Student: What surface does this nanobody cover on its target, a DUF1801 domain-containing protein from Bacteroidota?

Target: MDKFKNTNDYLKTLDESKKEIIVRIIDTIQKTVPEAALGIAYNMPAFKYRKKPMMYFAAFTSHIGVYALPSSNTEFAQKLNAYKTGKGSIQLPLNQPIPYALIVDIARFRKEEIDALLDH

Starting nanobody: EVQLVESGGGVVQPGGSLRLSCVASRIDIENYDMAWYRQTPGNQRDWLATINVLGRPNYADSVKGRFTVSRDNAKNTVYLQMNSLRPEDTALYYCRDLQNDYWGQGTLVTVSS

Structure prediction before any mutation:
């Protein structure tokens, strides 16, 4: 059970610098996939697209965690070389500029994967 | 049961303006992203605009700069201000709750000389 009812409640827990980053990430993803719905999953902001999990992300002490990365895109794989990664996840350090172009790529490829899954 | 009710449609000349309203009942829209779509006969519903729970809008290229989506959570209402209307804007206009997938019945907009 998530402890936040909506993304506004989550944002209230963040300091101003992290809040600004999370809001900009939200805007970036929403602009990329306008039909994706913003909500809460796993106690963090999350987008669903066509009722499937698309992306979720949170601010931590020293990084932004981004989850549900595209799994089948070789073009995308090289863009991850500069970052610490896990299974389906990436850490975006707060002591570096946030790579909003990479966030656009994640959202676009996840949308494409969901469309391919549901259109078949 | 949850209801979304669109209103404000009508007949307008090219270049004119209309303001659509979507009033929700039995759901508090302050917690949800709301969107406007339109549909012409024989076609799928086309997405036009979204206004998220933070009050931030996004628009389809075809309406960007001409349409403005807004929300008034206290009135449980979403608006679509449509300016510089063109004949190709003639359609049935729907509002939608993106998270719960509720749709209104639609309000007809006709743009003709």
């Amino acid at each position: 059970m998530d402890k936040f009812k909506n993304t506004n409640d989550y944002l209230k827990t963040l300091d101003e610098s992290k809040k600004e980053i999370i809001v900009r990430i939200i805007d970036t993803i929403q602009k990329t996939v306008p039909e994706a719905a913003l909500g809460i999953a796993y106690n963090m902001p999350a987008f669903k697209y066509r009722k499937k999990p698309m992306m979720y992300f949170a601010a931590f002490t020293s990084h932004i965690g981004v989850y549900a990365l595209p799994s089948s895109n070789t073009e995308f794989a090289q863009k991850l070389n500069a970052y610490k990664t896990g299974k389906g996840s990436i850490q975006l350090p707060l002591n570096q500029p946030i790579p909003y172009a990479l966030i656009v790529d994640i959202a676009r490829f996840r949308k494409e994967e969901i469309d391919a899954l549901l259109d078949h | 049961e949850v209801q979304l009710v669109e209103s404000g449609g009508g007949v307008v000349q090219p270049g004119g303006s209309l303001r659509l309203s979507c009033v929700a009942s039995r759901i508090d829209i302050e917690n949800y992203d709301m969107a406007w779509y339109r549909q012409t006969p024989g076609n799928q519903r086309d997405w036009l605009a979204t206004i998220n729970v933070l009050g931030r809008p996004n628009y389809a290229d075809s309406v960007k700069g001409r349409f403005t989506v807004s929300r008034d959570n206290a009135k449980n209402t979403v608006y679509l201000q449509m300016n510089s209307l063109r004949p190709e804007d003639t359609a049935l206009y729907y509002c939608r709750d993106l998270q719960n997938d509720y749709w209104g019945q639609g309000t007809l907009v006709t743009v003709s000389s």

Tutor: It covers helical residues, including D27, Q30 and K31, a loop containing P34 and E35, and strand residues A37 and L38. Structures and outcomes alike are computed predictions, not measurements. Numbering is sequential along each chain, not by antibody convention, and each substitution is made in the baseline, the best binder so far.

Student: Consider N58→T in CDR2. Does it raise, lower or preserve binding?

Tutor: It lowers predicted binding. N58 rests against target Q30, while the variant has no reliable pose. Threonine may reach that helix poorly.

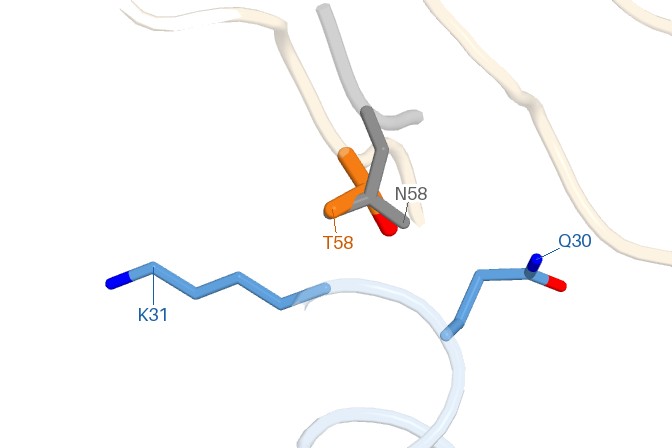
N58→T beside target Q30 and K31, with the old side chain gray, the new orange and target residues blue. Throughout, dashed lines are the polar contacts of just the one model drawn; the text counts only contacts that most of the models share.

Student: Will the target be bound less tightly after D28→T in CDR1?

Tutor: Yes, less tightly in the prediction. D28 has no consistent target contact and the variant's placement is uncertain, so contacts don't explain it.

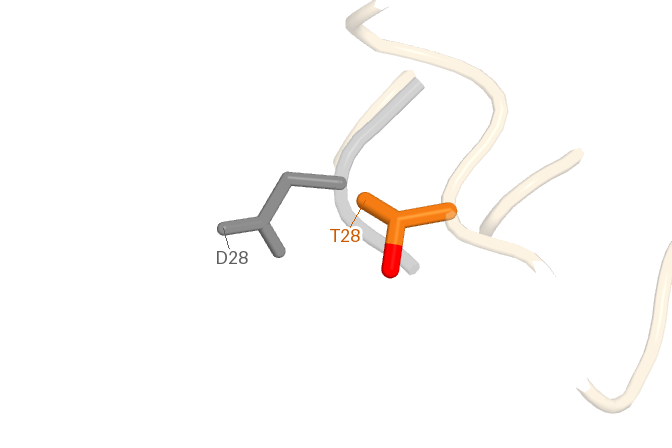
D28→T, with no target residue close enough to draw.

Student: Does nearby E30→S weaken or strengthen binding?

Tutor: It weakens modelled binding. This glutamate also lacks a steady partner, and the variant docks unconvincingly. The cause is unclear.

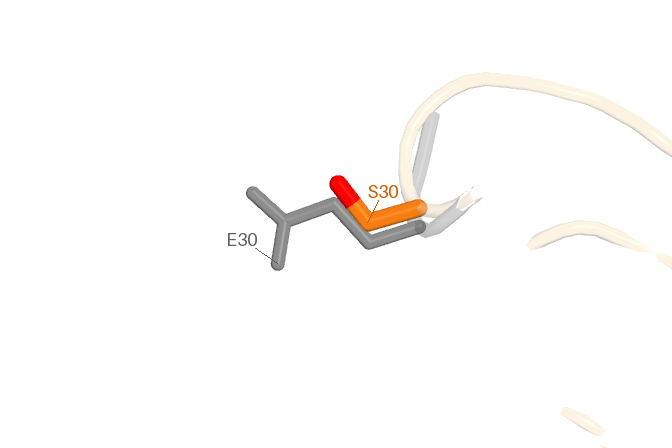
E30→S, with no target residue within drawing range.

Student: How does N52→M in CDR2 affect the favourability of binding?

Tutor: Computed favourability goes down. N52 grazes target I26, Q30 and L38. No dependable pose emerges with methionine, which may be too long.

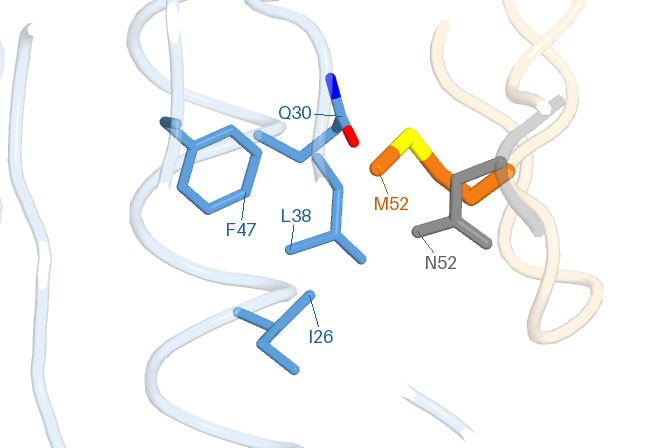
N52→M overlaid on the earlier pose, with target I26, Q30, L38 and F47.

Student: Does V53→Y, next door, make the association less stable?

Tutor: Yes, it is predicted to be less stable. Valine lightly brushes target N8 and L38. The variant's position is unresolved, perhaps because the ring needs more room.

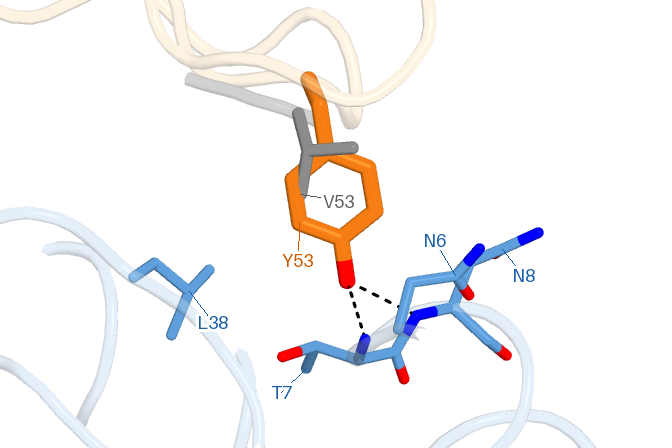
V53→Y near target N6, T7, N8 and L38.

Student: Consider N58→Y. Is binding raised, lowered or preserved?

Tutor: Predicted binding rises greatly, making this the baseline. Tyrosine keeps the contact with target Q30, reaches K31 and hydrogen-bonds to D27, although binder R56 stops packing against D27. A broad ring with a polar tip seems to suit this polar helix face.

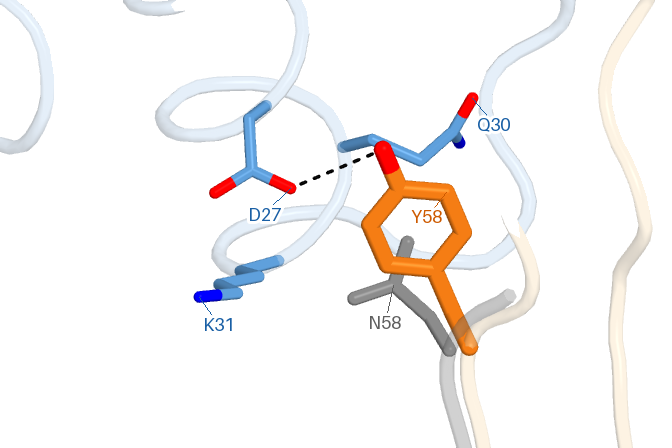
N58→Y with target D27, Q30 and K31.

Student: Will binding be looser after L98→S in CDR3?

Tutor: Yes, it is expected to be much looser. Leucine lies against target E35, and the serine variant cannot be placed confidently. Serine probably offers too little packing surface.

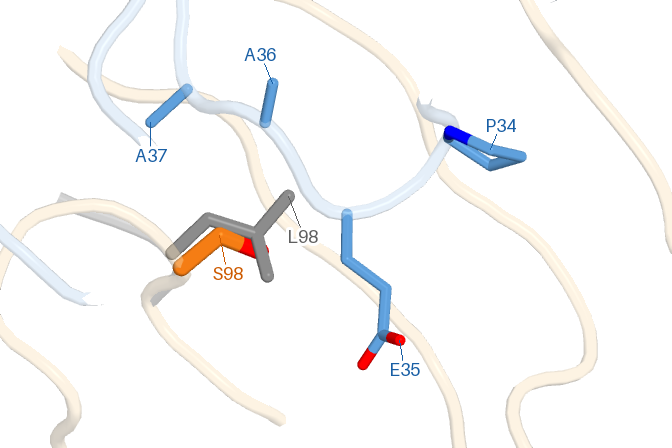
L98→S overlaid on the earlier pose, with target P34 through A37.

Student: Does L98→D weaken or strengthen it?

Tutor: It sharply weakens predicted binding, leaving no trustworthy pose. Replacing leucine with an acid beside target E35 plausibly trades packing for repulsion.

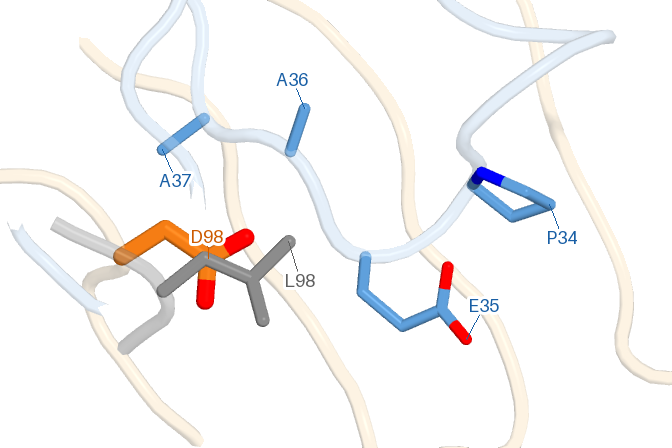
L98→D beside target P34 through A37.

Student: How does favourability respond to D33→N in CDR1?

Tutor: Computed favourability climbs steeply, and N33 joins the baseline. Aspartate hydrogen-bonds to the target's L38 backbone. Asparagine instead bonds to target Q30 and the A36 backbone, packing against A37 as well as L38. Its neutral amide can donate hydrogen bonds, which may outweigh binder V53 and L54 losing contacts with target N8.

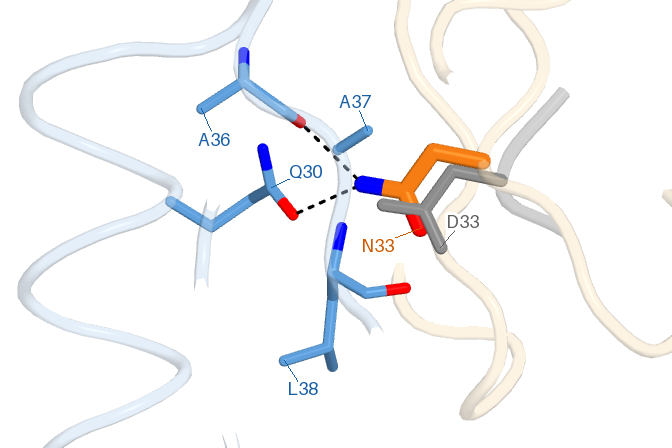
D33→N among target Q30, A36, A37 and L38.

Student: Does L54→H in CDR2 destabilize the association?

Tutor: Yes, modelled stability falls greatly. Leucine nestles among target T7, L11, I26 and L38, whereas histidine yields no clear pose. This largely hydrophobic patch probably disfavours a polar ring.

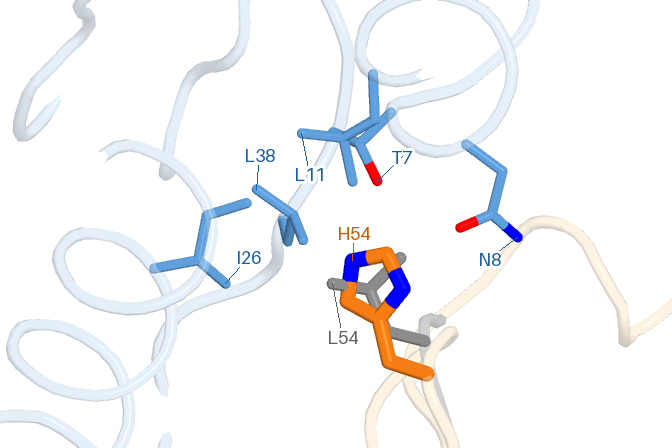
L54→H among target T7, N8, L11, I26 and L38.

Student: Consider Y58→M. What happens to binding?

Tutor: Predicted binding drops a long way. Methionine still touches target Q30 and K31 but loses the D27 hydrogen bond, suggesting that packing alone is insufficient. Binder N33 also loses its contacts with target A36 and A37, and binder Y37 its bond to target E35.

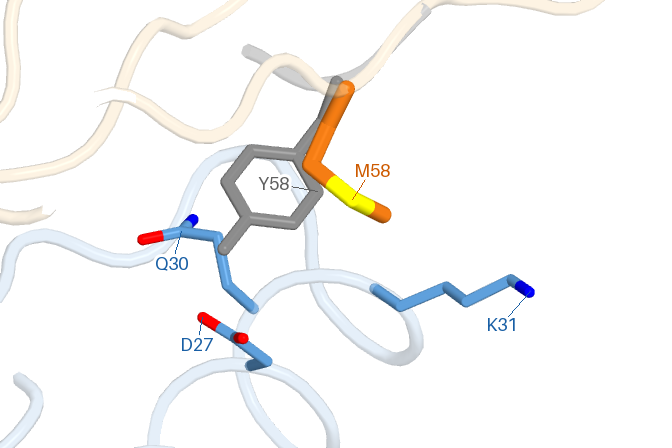
Y58→M with target D27, Q30 and K31.

Student: With N33 now present, will L98→S make binding less tight?

Tutor: Yes, far less tight, as modelled. Leucine's packing against target E35 gives way to a faint touch on A37. Binder Y37 and W47 lose E35 too, so leucine may support that whole cluster.

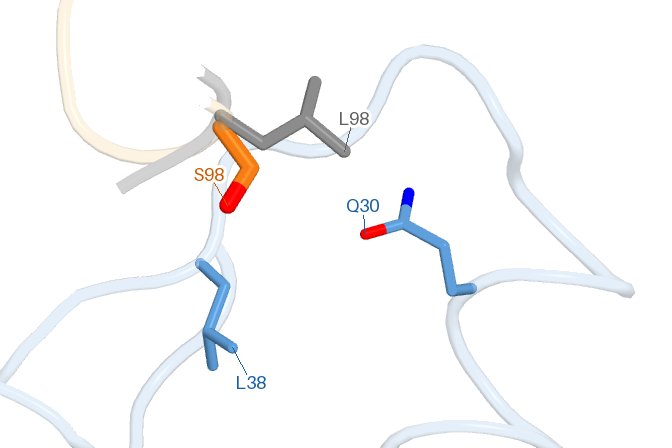
L98→S, the old binder overlaid on the new pose, with target Q30 and L38.

Student: Does Y58→L weaken or strengthen binding?

Tutor: It greatly weakens predicted binding, with no settled pose. Leucine cannot replace tyrosine's hydrogen bond to target D27, which may contribute.

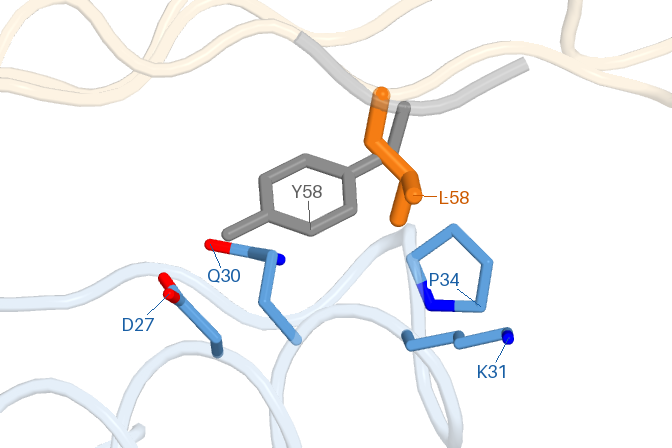
Y58→L near target D27, Q30, K31 and P34.

Student: How is favourability affected by Y58→R?

Tutor: Computed favourability plunges. Arginine could in principle pair with target D27, yet no credible arrangement emerges. Tyrosine's shape against target Q30 and K31 apparently matters too.

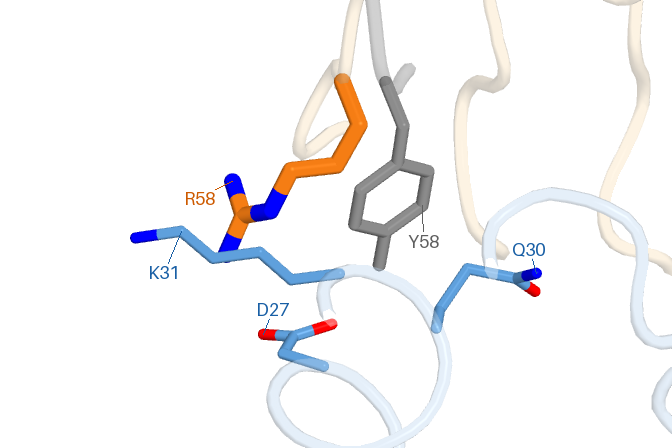
Y58→R near target D27, Q30 and K31.

Student: Does N33→L make the association less stable?

Tutor: Yes, far less stable in the prediction, and the pose is doubtful. Leucine is similar in size but cannot form asparagine's bonds to target Q30 and A36, suggesting that this position needs polarity.

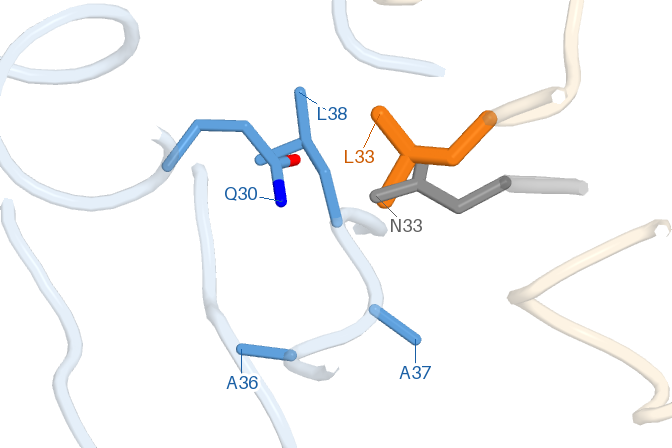
N33→L among target Q30, A36, A37 and L38.

Student: Consider Q99→D in CDR3. Does it raise, lower or preserve binding?

Tutor: It raises predicted binding and is carried forward. Glutamine leans on target A37, while aspartate only skims A37, L38 and K51. Binder N33 trades its bonds to target Q30 and A36 for one to the L38 backbone, and binder Y58 gains packing against target D27. Those shifts, or attraction to K51, might explain the gain.

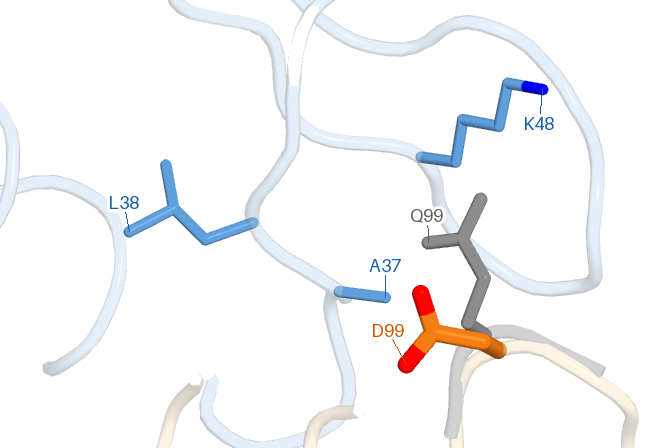
Q99→D near target A37, L38 and K48.

Student: Will the target be held less tightly after T50→M in CDR2?

Tutor: No, it is predicted to be held about equally tightly, so the baseline keeps threonine. A hydrogen bond to the target's P34 backbone disappears, as does binder N33's packing against target L38. Methionine's new contact with target Q30 may compensate.

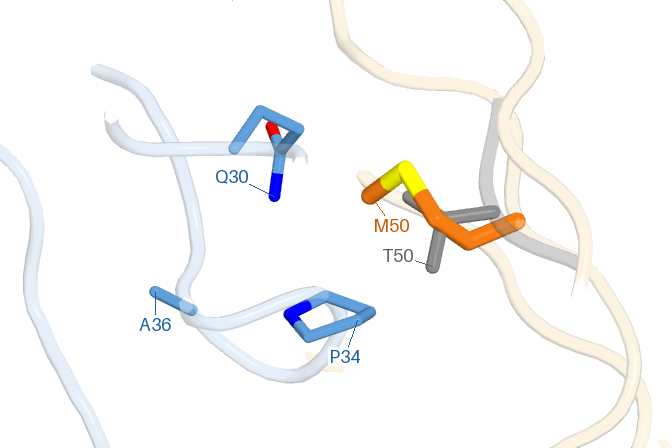
T50→M beside target Q30, P34 and A36.

Student: Does L98→Y weaken or strengthen binding?

Tutor: It weakens modelled binding severely. Leucine fits against target E35, but tyrosine gives no convincing pose and may be too bulky.

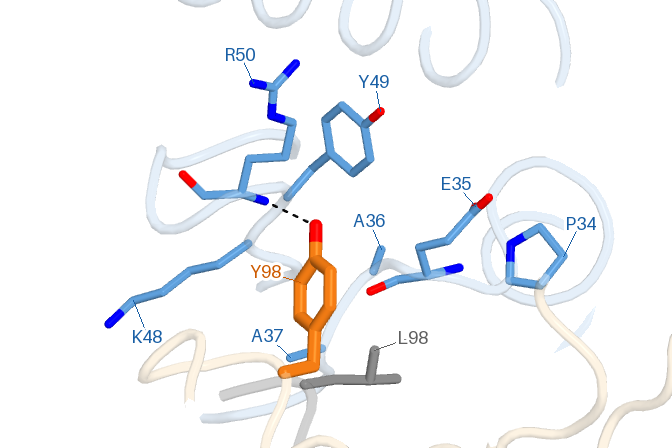
L98→Y with target P34 through A37 and K48 through R50.

Student: Which design comes out best overall?

Tutor: The one carrying N58→Y, D33→N and Q99→D. It is predicted to bind far better than the start, with a confidently modelled interface.

Its sequence: EVQLVESGGGVVQPGGSLRLSCVASRIDIENYNMAWYRQTPGNQRDWLATINVLGRPYYADSVKGRFTVSRDNAKNTVYLQMNSLRPEDTALYYCRDLDNDYWGQGTLVTVSS

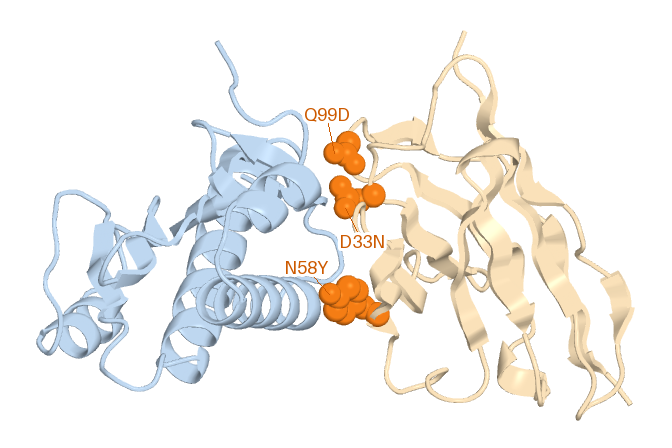
The final complex, target pale blue and binder pale orange, with side chains that differ from the start as orange spheres.

Student: So what does this target want from a binder?

Tutor: The predictions favour tyrosine at binder position 58, spanning target D27, Q30 and K31, and asparagine at 33, hydrogen-bonding to the target backbone. They favour leucine at 54 for the hydrophobic patch and at 98 against target E35. Aspartate at 99 helps, for less certain reasons.

Around these, binder Y37, W47 and R96 hold target E35 through a hydrogen bond, packing and a salt bridge. Binder R56 pairs with target D27, and binder N52 bonds to target Q30. Position 50 accepts threonine or methionine.

The predictions argue against replacing the binder's tyrosine at 58 or either leucine, or putting leucine at 33. They also disfavour the bulkier residues tried at 52 and 53 and the neutral ones tried at 28 and 30.